# Shaping a nanobody against an IS3 family transposase

The target is an IS3 family transposase from Streptomycetaceae.

Target sequence: MPAPRKYPDELRERAVREVRSTGRPVTHVARDLGIHKEALRSWVRQAEADAGERDDRLTSSELEELKQLRKENAELRRANEILKAASVFFAQEIDRPRTRPSR

Starting nanobody, numbered sequentially rather than by an antibody scheme: DVQLVESGGGLVQPGGSLRLSCVASGFTFSDYGMGWVRQAPGKGLEWVSDIYAYGTTSYADSVKGRFAISRDNAKNTLYLQMNRLKPEDTAVYYCARHSFDEDDPDRRYIDIAGQGTQVTVSS

The predicted pose of the binder on its target:
């Protein structure tokens, strides 16, 4: 299958604006613009969340932060595994633990 | 059941023209965006064109200016006018209905349900 293509930005923005400014049903606006009705429904719900009009969905900002945090977590986990492996290697090269005075 | 029946393919010389048709049934045609994809011999599916609404169309760079997508909602029919055909346009052409994936709502997905129509551009 060819890769899914992004909807044109202008079309998405126009569709959401039409629903929110006129109150027309999502199904009517989607049909008029040739957009899948569930895609438009999702976009409208996201716009409502972003405007503080609903609390059962994260805002776009919160979703982006969540994505970034997940990416950073994965990167940190990989780095930690590398450091663990290096630490095991260096511990095998050092026979004696380093001593420090306790306080 | 969704059915998409492509027709209008054939053998044509380079520089020639063909008009493909796709008759849809089993769903409300006017409710969906539509598109064309093609598969050249030994290659994967390649996007050709999408139509969303009146005047809202998109084309692959390789066909822009030569191909024109259109639709007739009263006849449940999608069209692709292909002009100035080149040997590299040789492929099976499939009609596609736009679809949806809830995990990626910013992208249109496609459904292919027909057997396609063969277009061969050769001297």

Every structure and outcome here is computed, not measured.

## The long binding loop and the target's N-terminus

Problem: Trial 1 makes R107I and Y109W. Binder Arg107 lies along target Pro4, Arg5 and Lys6 and hydrogen-bonds to the backbone of Pro4, which binder Tyr109 also touches. Is the variant predicted to bind more poorly than the starting design, our first incumbent?

Solution: Yes, more poorly. No reliable complex emerges, so contacts cannot show which substitution is responsible.

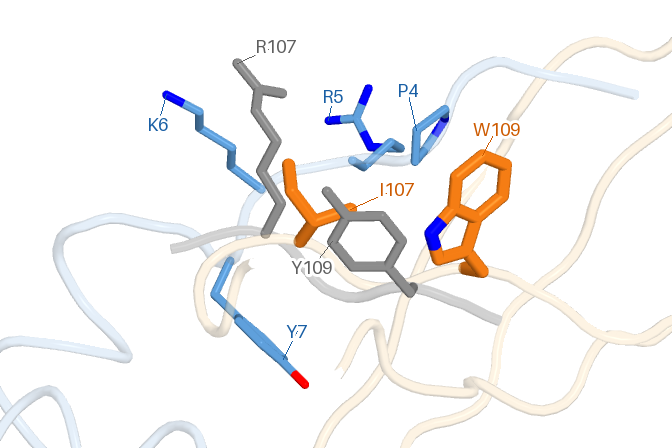
R107I and Y109W beside target Pro4 to Tyr7, with old side chains gray, new ones orange and target residues blue. In every panel, a dashed line is a polar contact in that particular model; only those that persist from model to model count as bonds in the text.

Problem: Trial 2 makes R108L and Y109L. Binder Arg108 pairs backbones with target Arg5 and rests against Arg5 and Tyr7, while binder Tyr109 meets target Pro4. Does predicted binding weaken or strengthen?

Solution: It weakens greatly, with no dependable pose. Removing a positive charge near target Arg5 is not enough, perhaps because two leucines offer less packing surface.

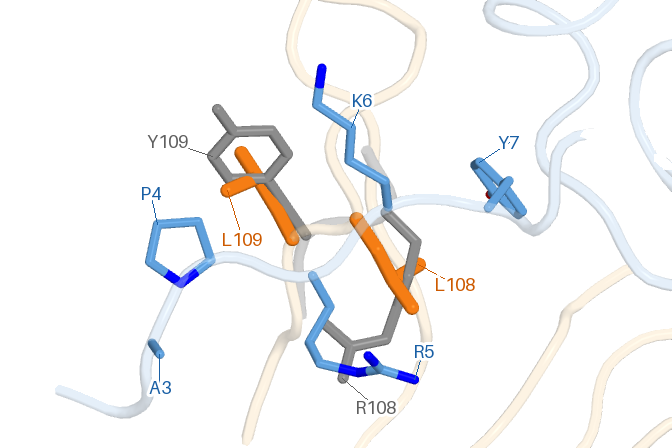
R108L and Y109L beside target Ala3 to Tyr7.

Problem: Trial 3 makes D106K and Y109H. Binder Asp106 hydrogen-bonds to target Trp43 and pairs backbones with target Tyr7; binder Tyr109 touches target Pro4. Can you tell whether modelled binding gets better or worse?

Solution: Far worse, and the placement is uncertain. Reversing the charge beside an already basic stretch of target may hurt, though the histidine could contribute.

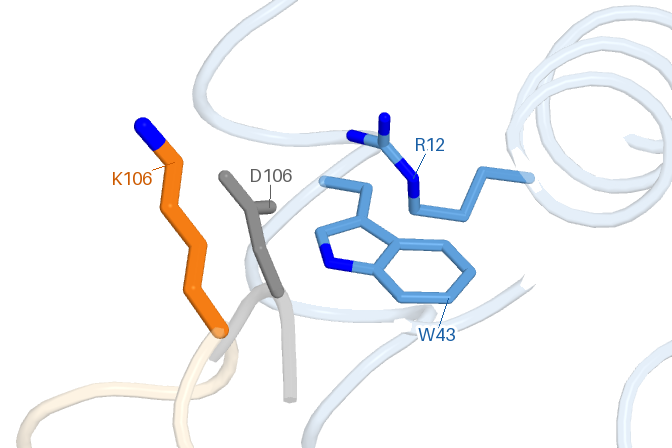
D106K overlaid on the incumbent's pose, near target Arg12 and Trp43.

## Around target Tyr7 and Leu33

Problem: Trial 4 makes Y52A, S99T and R107W. Binder Tyr52 covers target Tyr7, Pro8, Leu11 and Gly34, binder Ser99 grazes target His36, and binder Arg107 follows target Pro4 to Lys6. What is the predicted binding outcome?

Solution: A large reduction, without a trustworthy pose. Alanine probably leaves a hydrophobic patch uncovered, but the three effects cannot be separated.

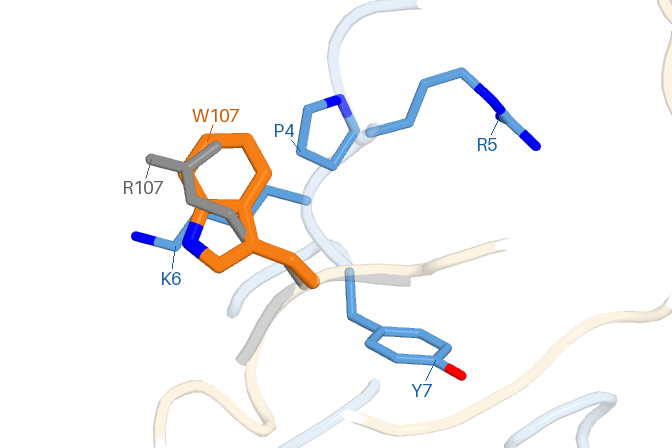
R107W beside target Pro4 to Tyr7.

Problem: Trial 5 makes Y52F, A53G and R107V. Binder Tyr52 and Arg107 have the contacts just described, and binder Ala53 touches target Leu33. Is this variant expected to be a poorer binder?

Solution: No, a better one, and it becomes the incumbent. Binder Phe52 keeps target Tyr7, Pro8 and Leu11, Gly53 pairs backbones with target Leu33, and Val107 keeps arginine's packing without its hydrogen bond. Binder Tyr54 gains hydrogen bonds to target Arg14 and Arg24. Binder Phe100 trades target Glu38 and Ala39 for Tyr7, and binder Pro105 leaves target Ser42. Glycine may let its loop settle closer, although no substitution is isolated.

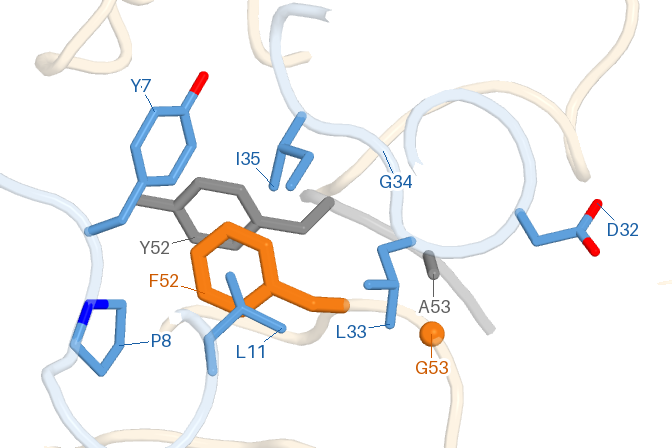
Y52F and A53G among target Tyr7, Pro8, Leu11 and Leu33.

## The target's helical face and His36

Problem: Trial 6 makes Y54L and F100G. Besides its bonds to target Arg14 and Arg24, binder Tyr54 rests on target Glu18, Asp32 and Leu33. Binder Phe100 covers target Tyr7 and Gly34 to His36. Does the pair weaken or strengthen modelled binding?

Solution: It weakens it severely, leaving no convincing pose. Losing both rings likely strips packing from two parts of the site.

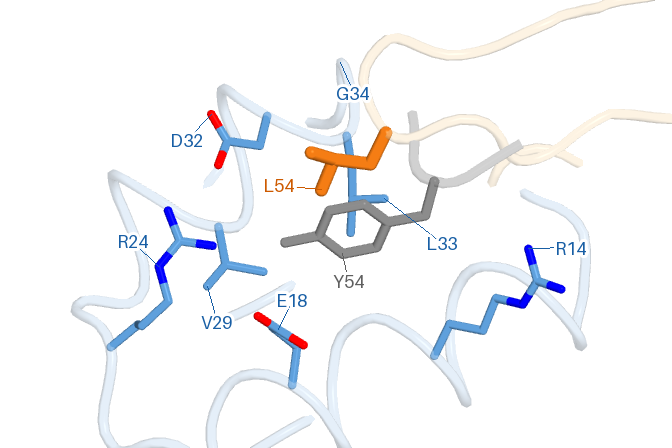
Y54L overlaid on the incumbent's pose, near target Arg14, Glu18, Arg24 and Leu33.

Problem: Trial 7 makes Y54N and F100Y, replacing the same binder rings at target Leu33 and His36 with more polar side chains. Would you expect better or worse binding?

Solution: The prediction is far worse, with no settled pose. Asparagine can hydrogen-bond, but may be too short to reach tyrosine's partners. The hydroxyl added at position 100 could also matter.

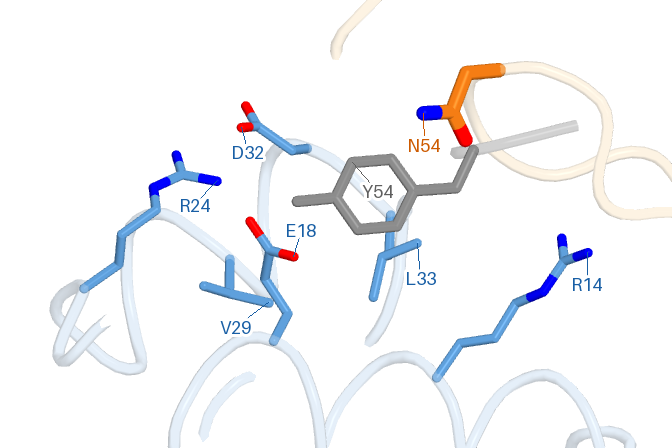
Y54N overlaid on the incumbent's pose, near target Arg14, Arg24 and Leu33.

Problem: Trial 8 makes Y54N and E102L. Binder Tyr54 spans target Arg14, Glu18, Arg24, Asp32 and Leu33, while binder Glu102 hydrogen-bonds to target His36. What happens to computed binding?

Solution: It falls sharply. Binder Asn54 retains only target Leu33, and binder Leu102 finds no stable partner. Both losses plausibly contribute.

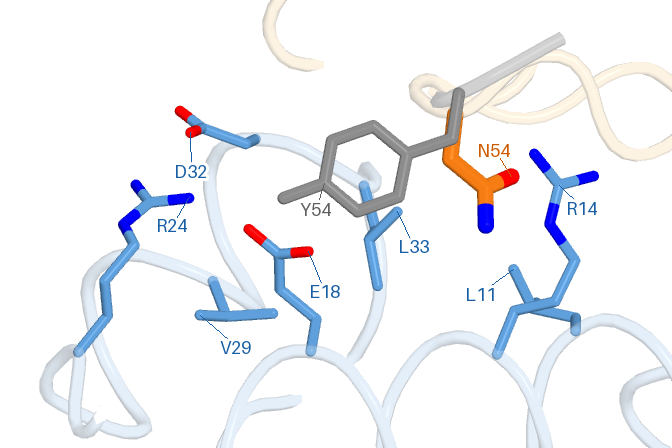
Y54N among target Arg14, Glu18, Arg24 and Leu33.

## Target Arg5, Leu11 and Trp43

Problem: Trial 9 makes T56I and R108Y. Binder Thr56 touches target Leu11 and hydrogen-bonds to target Arg14. Binder Arg108 lies against target Arg5 and Tyr7, bringing two positive charges together. Is the variant a poorer binder in the prediction?

Solution: No, it is better and takes over as incumbent. Binder Ile56 contacts target Glu10, Leu11 and Arg14. Binder Tyr108 keeps the backbone pairing with target Arg5, adds another hydrogen bond to it, and lies along Arg5 to Tyr7. Binder Ile110 also reaches that arginine. Less repulsion and fuller packing may outweigh what slips away: binder Tyr54's bond to target Arg14, Glu102's to target His36, and Phe100's contact with target Tyr7.

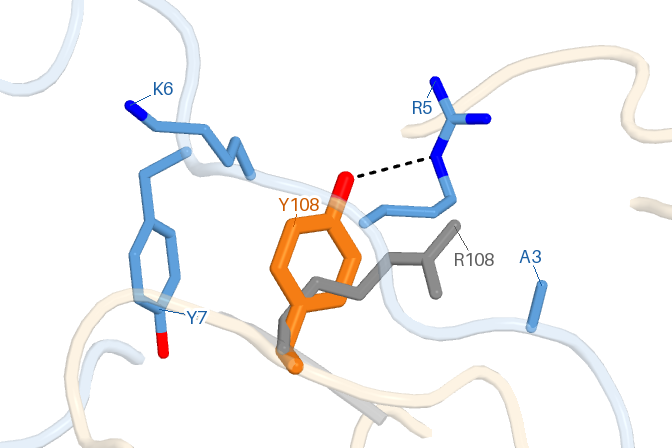
R108Y beside target Arg5, Lys6 and Tyr7.

Problem: Trial 10 makes E102D and D106E. Binder Glu102 now only brushes target His36, and binder Asp106 hydrogen-bonds to target Trp43. Can you tell whether swapping the acids leaves predicted binding better or worse?

Solution: Better, and both substitutions carry forward. Binder Asp102 hydrogen-bonds to target His36, while binder Glu106 keeps the bond to target Trp43 and also leans against it. Charge is unchanged, so side-chain length probably improves the fit at one or both sites.

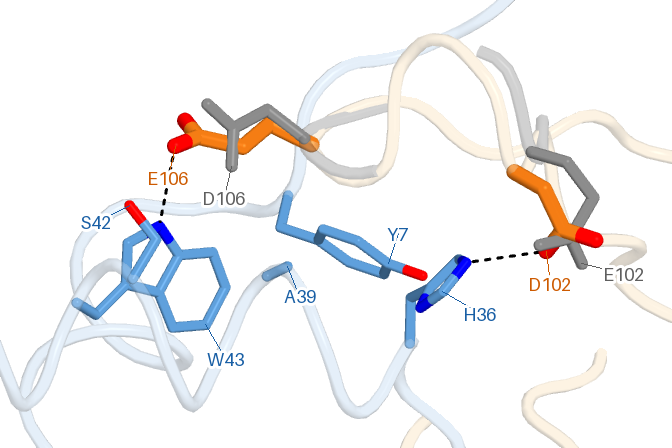
D106E and E102D near target His36 and Trp43.

Problem: Trial 11 makes I56K and Y108Q. Binder Ile56 sits on target Leu11 and Arg14; binder Tyr108 bonds to target Arg5 and covers Arg5 to Tyr7. What is the modelled binding outcome?

Solution: A steep reduction, and the complex is unresolved. Lysine may be repelled by target Arg14, while glutamine lacks tyrosine's broad packing face.

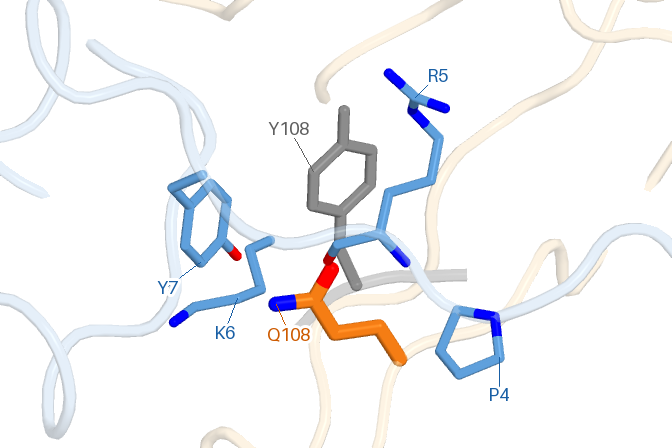
Y108Q overlaid on the incumbent's pose, beside target Pro4 to Tyr7.

Problem: Trial 12 makes Y32R and I56V. Binder Tyr32 skims target Gly34, and binder Ile56 meets target Leu11 and Arg14. Is the variant predicted to bind more poorly?

Solution: No, about equally, so the incumbent stays. Binder Arg32 still only skims target Gly34, and binder Val56 contacts target Glu10 and Leu11. Added contacts elsewhere, including a bond from binder Tyr54 to target Asp32, bring no clear gain. Position 32 seems peripheral, and valine appears an adequate cover for target Leu11.

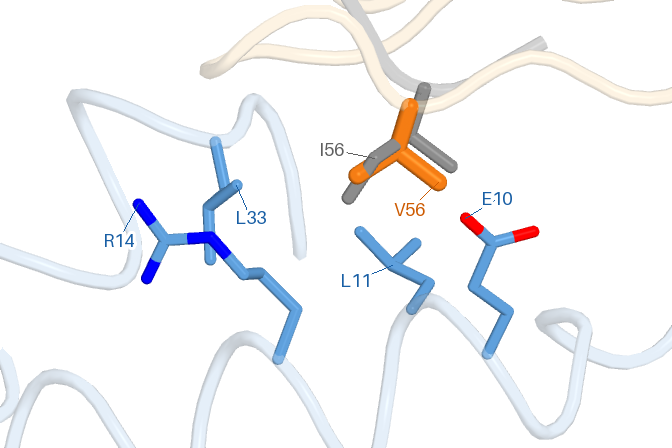
I56V near target Glu10, Leu11 and Arg14.

## The binder's aromatic side chains and their neighbours

Problem: Trial 13 makes Y54L and F100Y. Binder Tyr54 touches target Arg14, Glu18, Asp32 and Leu33 and hydrogen-bonds to target Arg24. Binder Phe100 covers target Gly34 to His36. Does computed binding weaken or strengthen?

Solution: It weakens. Binder Leu54 has only target Leu33 and a backbone hydrogen bond to target Arg14, while binder Tyr100 keeps only target His36. The reduced coverage apparently outweighs a new salt bridge from binder Glu106 to target Arg12 and a contact from binder Phe52 to target Ile35.

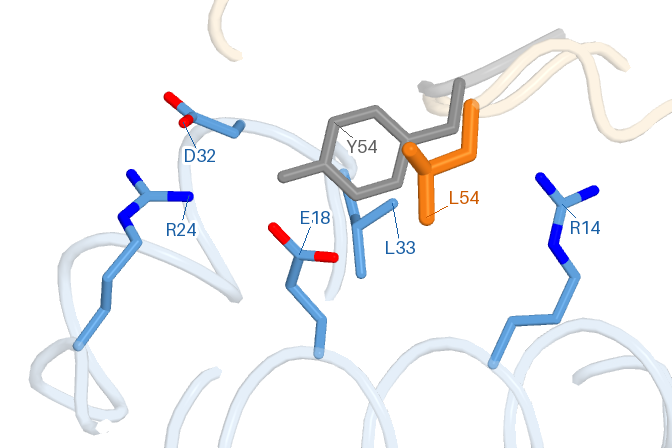
Y54L among target Arg14, Glu18, Arg24, Asp32 and Leu33.

Problem: Trial 14 makes E106D, Y108L and I110V. Binder Glu106 bonds to and rests on target Trp43, Tyr108 lines target Arg5 to Tyr7, and Ile110 touches target Arg5. Would you call the predicted binding better or worse?

Solution: Worse. Binder Asp106 keeps its hydrogen bond but loses the packing. Binder Leu108 preserves the backbone pairing but gives up target Lys6 and the extra bond to Arg5, and binder Val110 shifts to target Pro2. Each side chain is smaller, so several modest losses may add up.

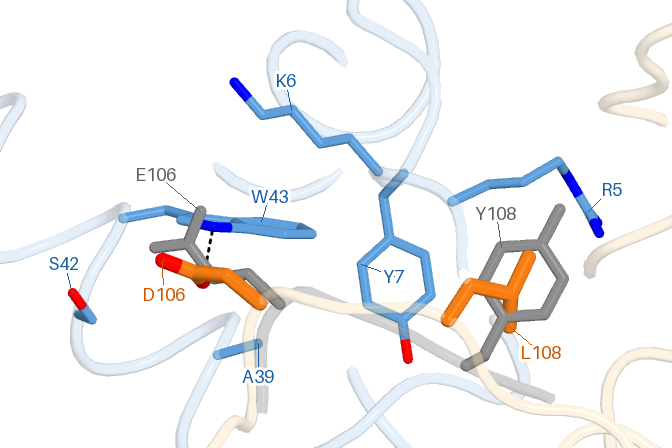
Y108L and E106D near target Arg5, Lys6, Tyr7 and Trp43.

Problem: Trial 15 makes F100Q and D102Y. Binder Phe100 lies across target Gly34, Ile35 and His36, and binder Asp102 hydrogen-bonds to that histidine. What is the expected effect on binding?

Solution: A reduction. Both new residues form backbone hydrogen bonds to target His36, and more backbone bonds appear elsewhere. However, the phenyl ring's packing disappears, as does that of binder Pro105 on target His36 and binder Glu106 on target Trp43. Extra hydrogen bonds seem unable to replace close packing here.

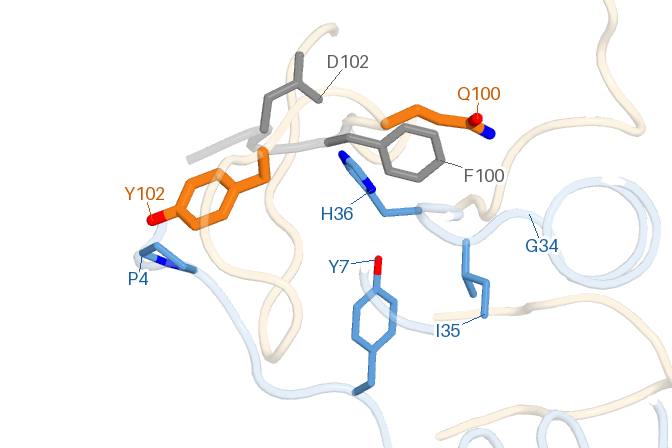
F100Q and D102Y beside target Gly34, Ile35 and His36.

Problem: Trial 16 makes F52L and Y108R. Binder Phe52 nestles against target Tyr7, Pro8 and Leu11, while binder Tyr108 engages target Arg5 to Tyr7. Is this a poorer binder as modelled?

Solution: Yes, far poorer, with no reliable placement. Arginine presumably restores the repulsion with target Arg5, and leucine may fill the hydrophobic patch less well than a ring.

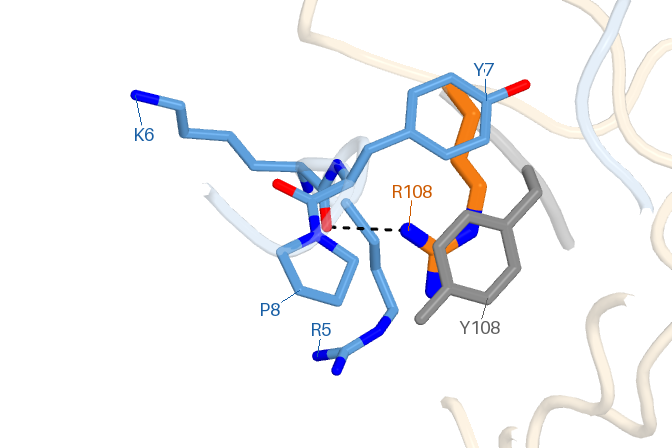
Y108R beside target Arg5 to Pro8.

Problem: Trial 17 makes G33V and Y54L. Binder Gly33 hardly reaches target Gly34, while binder Tyr54 spans target Arg14, Glu18, Arg24, Asp32 and Leu33. Does predicted binding weaken or strengthen?

Solution: It weakens. Binder Val33 now meets target Gly34, but binder Phe100 loses that contact, and binder Asp31 leaves target Arg31. Binder Leu54 touches target Glu18 and Leu33 and makes a backbone hydrogen bond to target Arg14, yet misses target Arg24 and Asp32. A salt bridge from binder Glu106 to target Arg12 again fails to compensate. Tyrosine's lost reach is a likely cause, though valine may share responsibility.

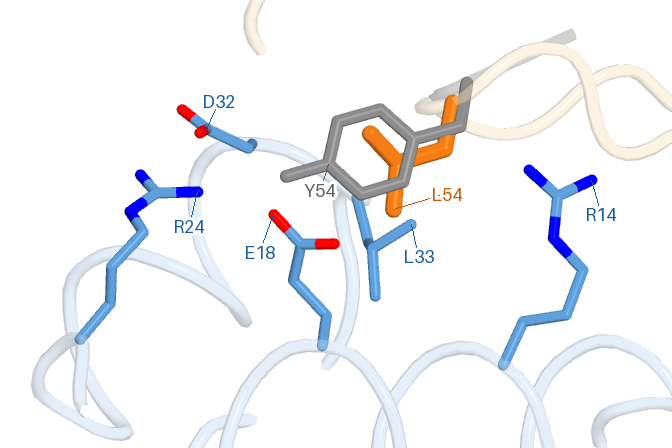
Y54L near target Arg14, Glu18, Arg24, Asp32 and Leu33.

## The whole interface

The best design comes from trial 10. It carries Y52F, A53G, T56I, E102D, D106E, R107V and R108Y, has a confidently modelled interface, and is predicted to bind far better than the start.

Final sequence: DVQLVESGGGLVQPGGSLRLSCVASGFTFSDYGMGWVRQAPGKGLEWVSDIFGYGITSYADSVKGRFAISRDNAKNTLYLQMNRLKPEDTAVYYCARHSFDDDDPEVYYIDIAGQGTQVTVSS

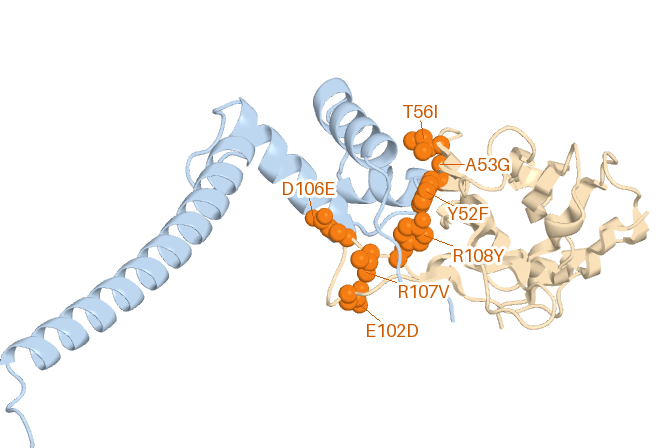
The final complex, with the target pale blue, the binder pale orange and the substituted side chains as orange spheres.

What does this target want? Substitutions always come in groups here, so preferences at single positions are inferences.

Along the target's basic N-terminal stretch, the predictions favor an uncharged aromatic at binder position 108, where tyrosine both packs and hydrogen-bonds to target Arg5. Binder Val107, Tyr109 and Ile110 pack around it, and binder Asp50 supplies a salt bridge to the same arginine.

Around target Leu11 and Leu33, they favor binder Phe52, a flexible Gly53, and a branched hydrophobic residue at 56. Binder Tyr54 offers both a broad ring and the reach to bond with target Arg24. Near target His36 and Trp43, they favor binder Phe100, a short acid at 102 and a longer one at 106.

The predictions argue against positive charge at binder positions 56, 106 and 108, and against giving up the ring at 52. Above all, they favor keeping binder Tyr54, Phe100, Tyr108 and Tyr109, since every variant that replaces one of them is predicted to bind worse.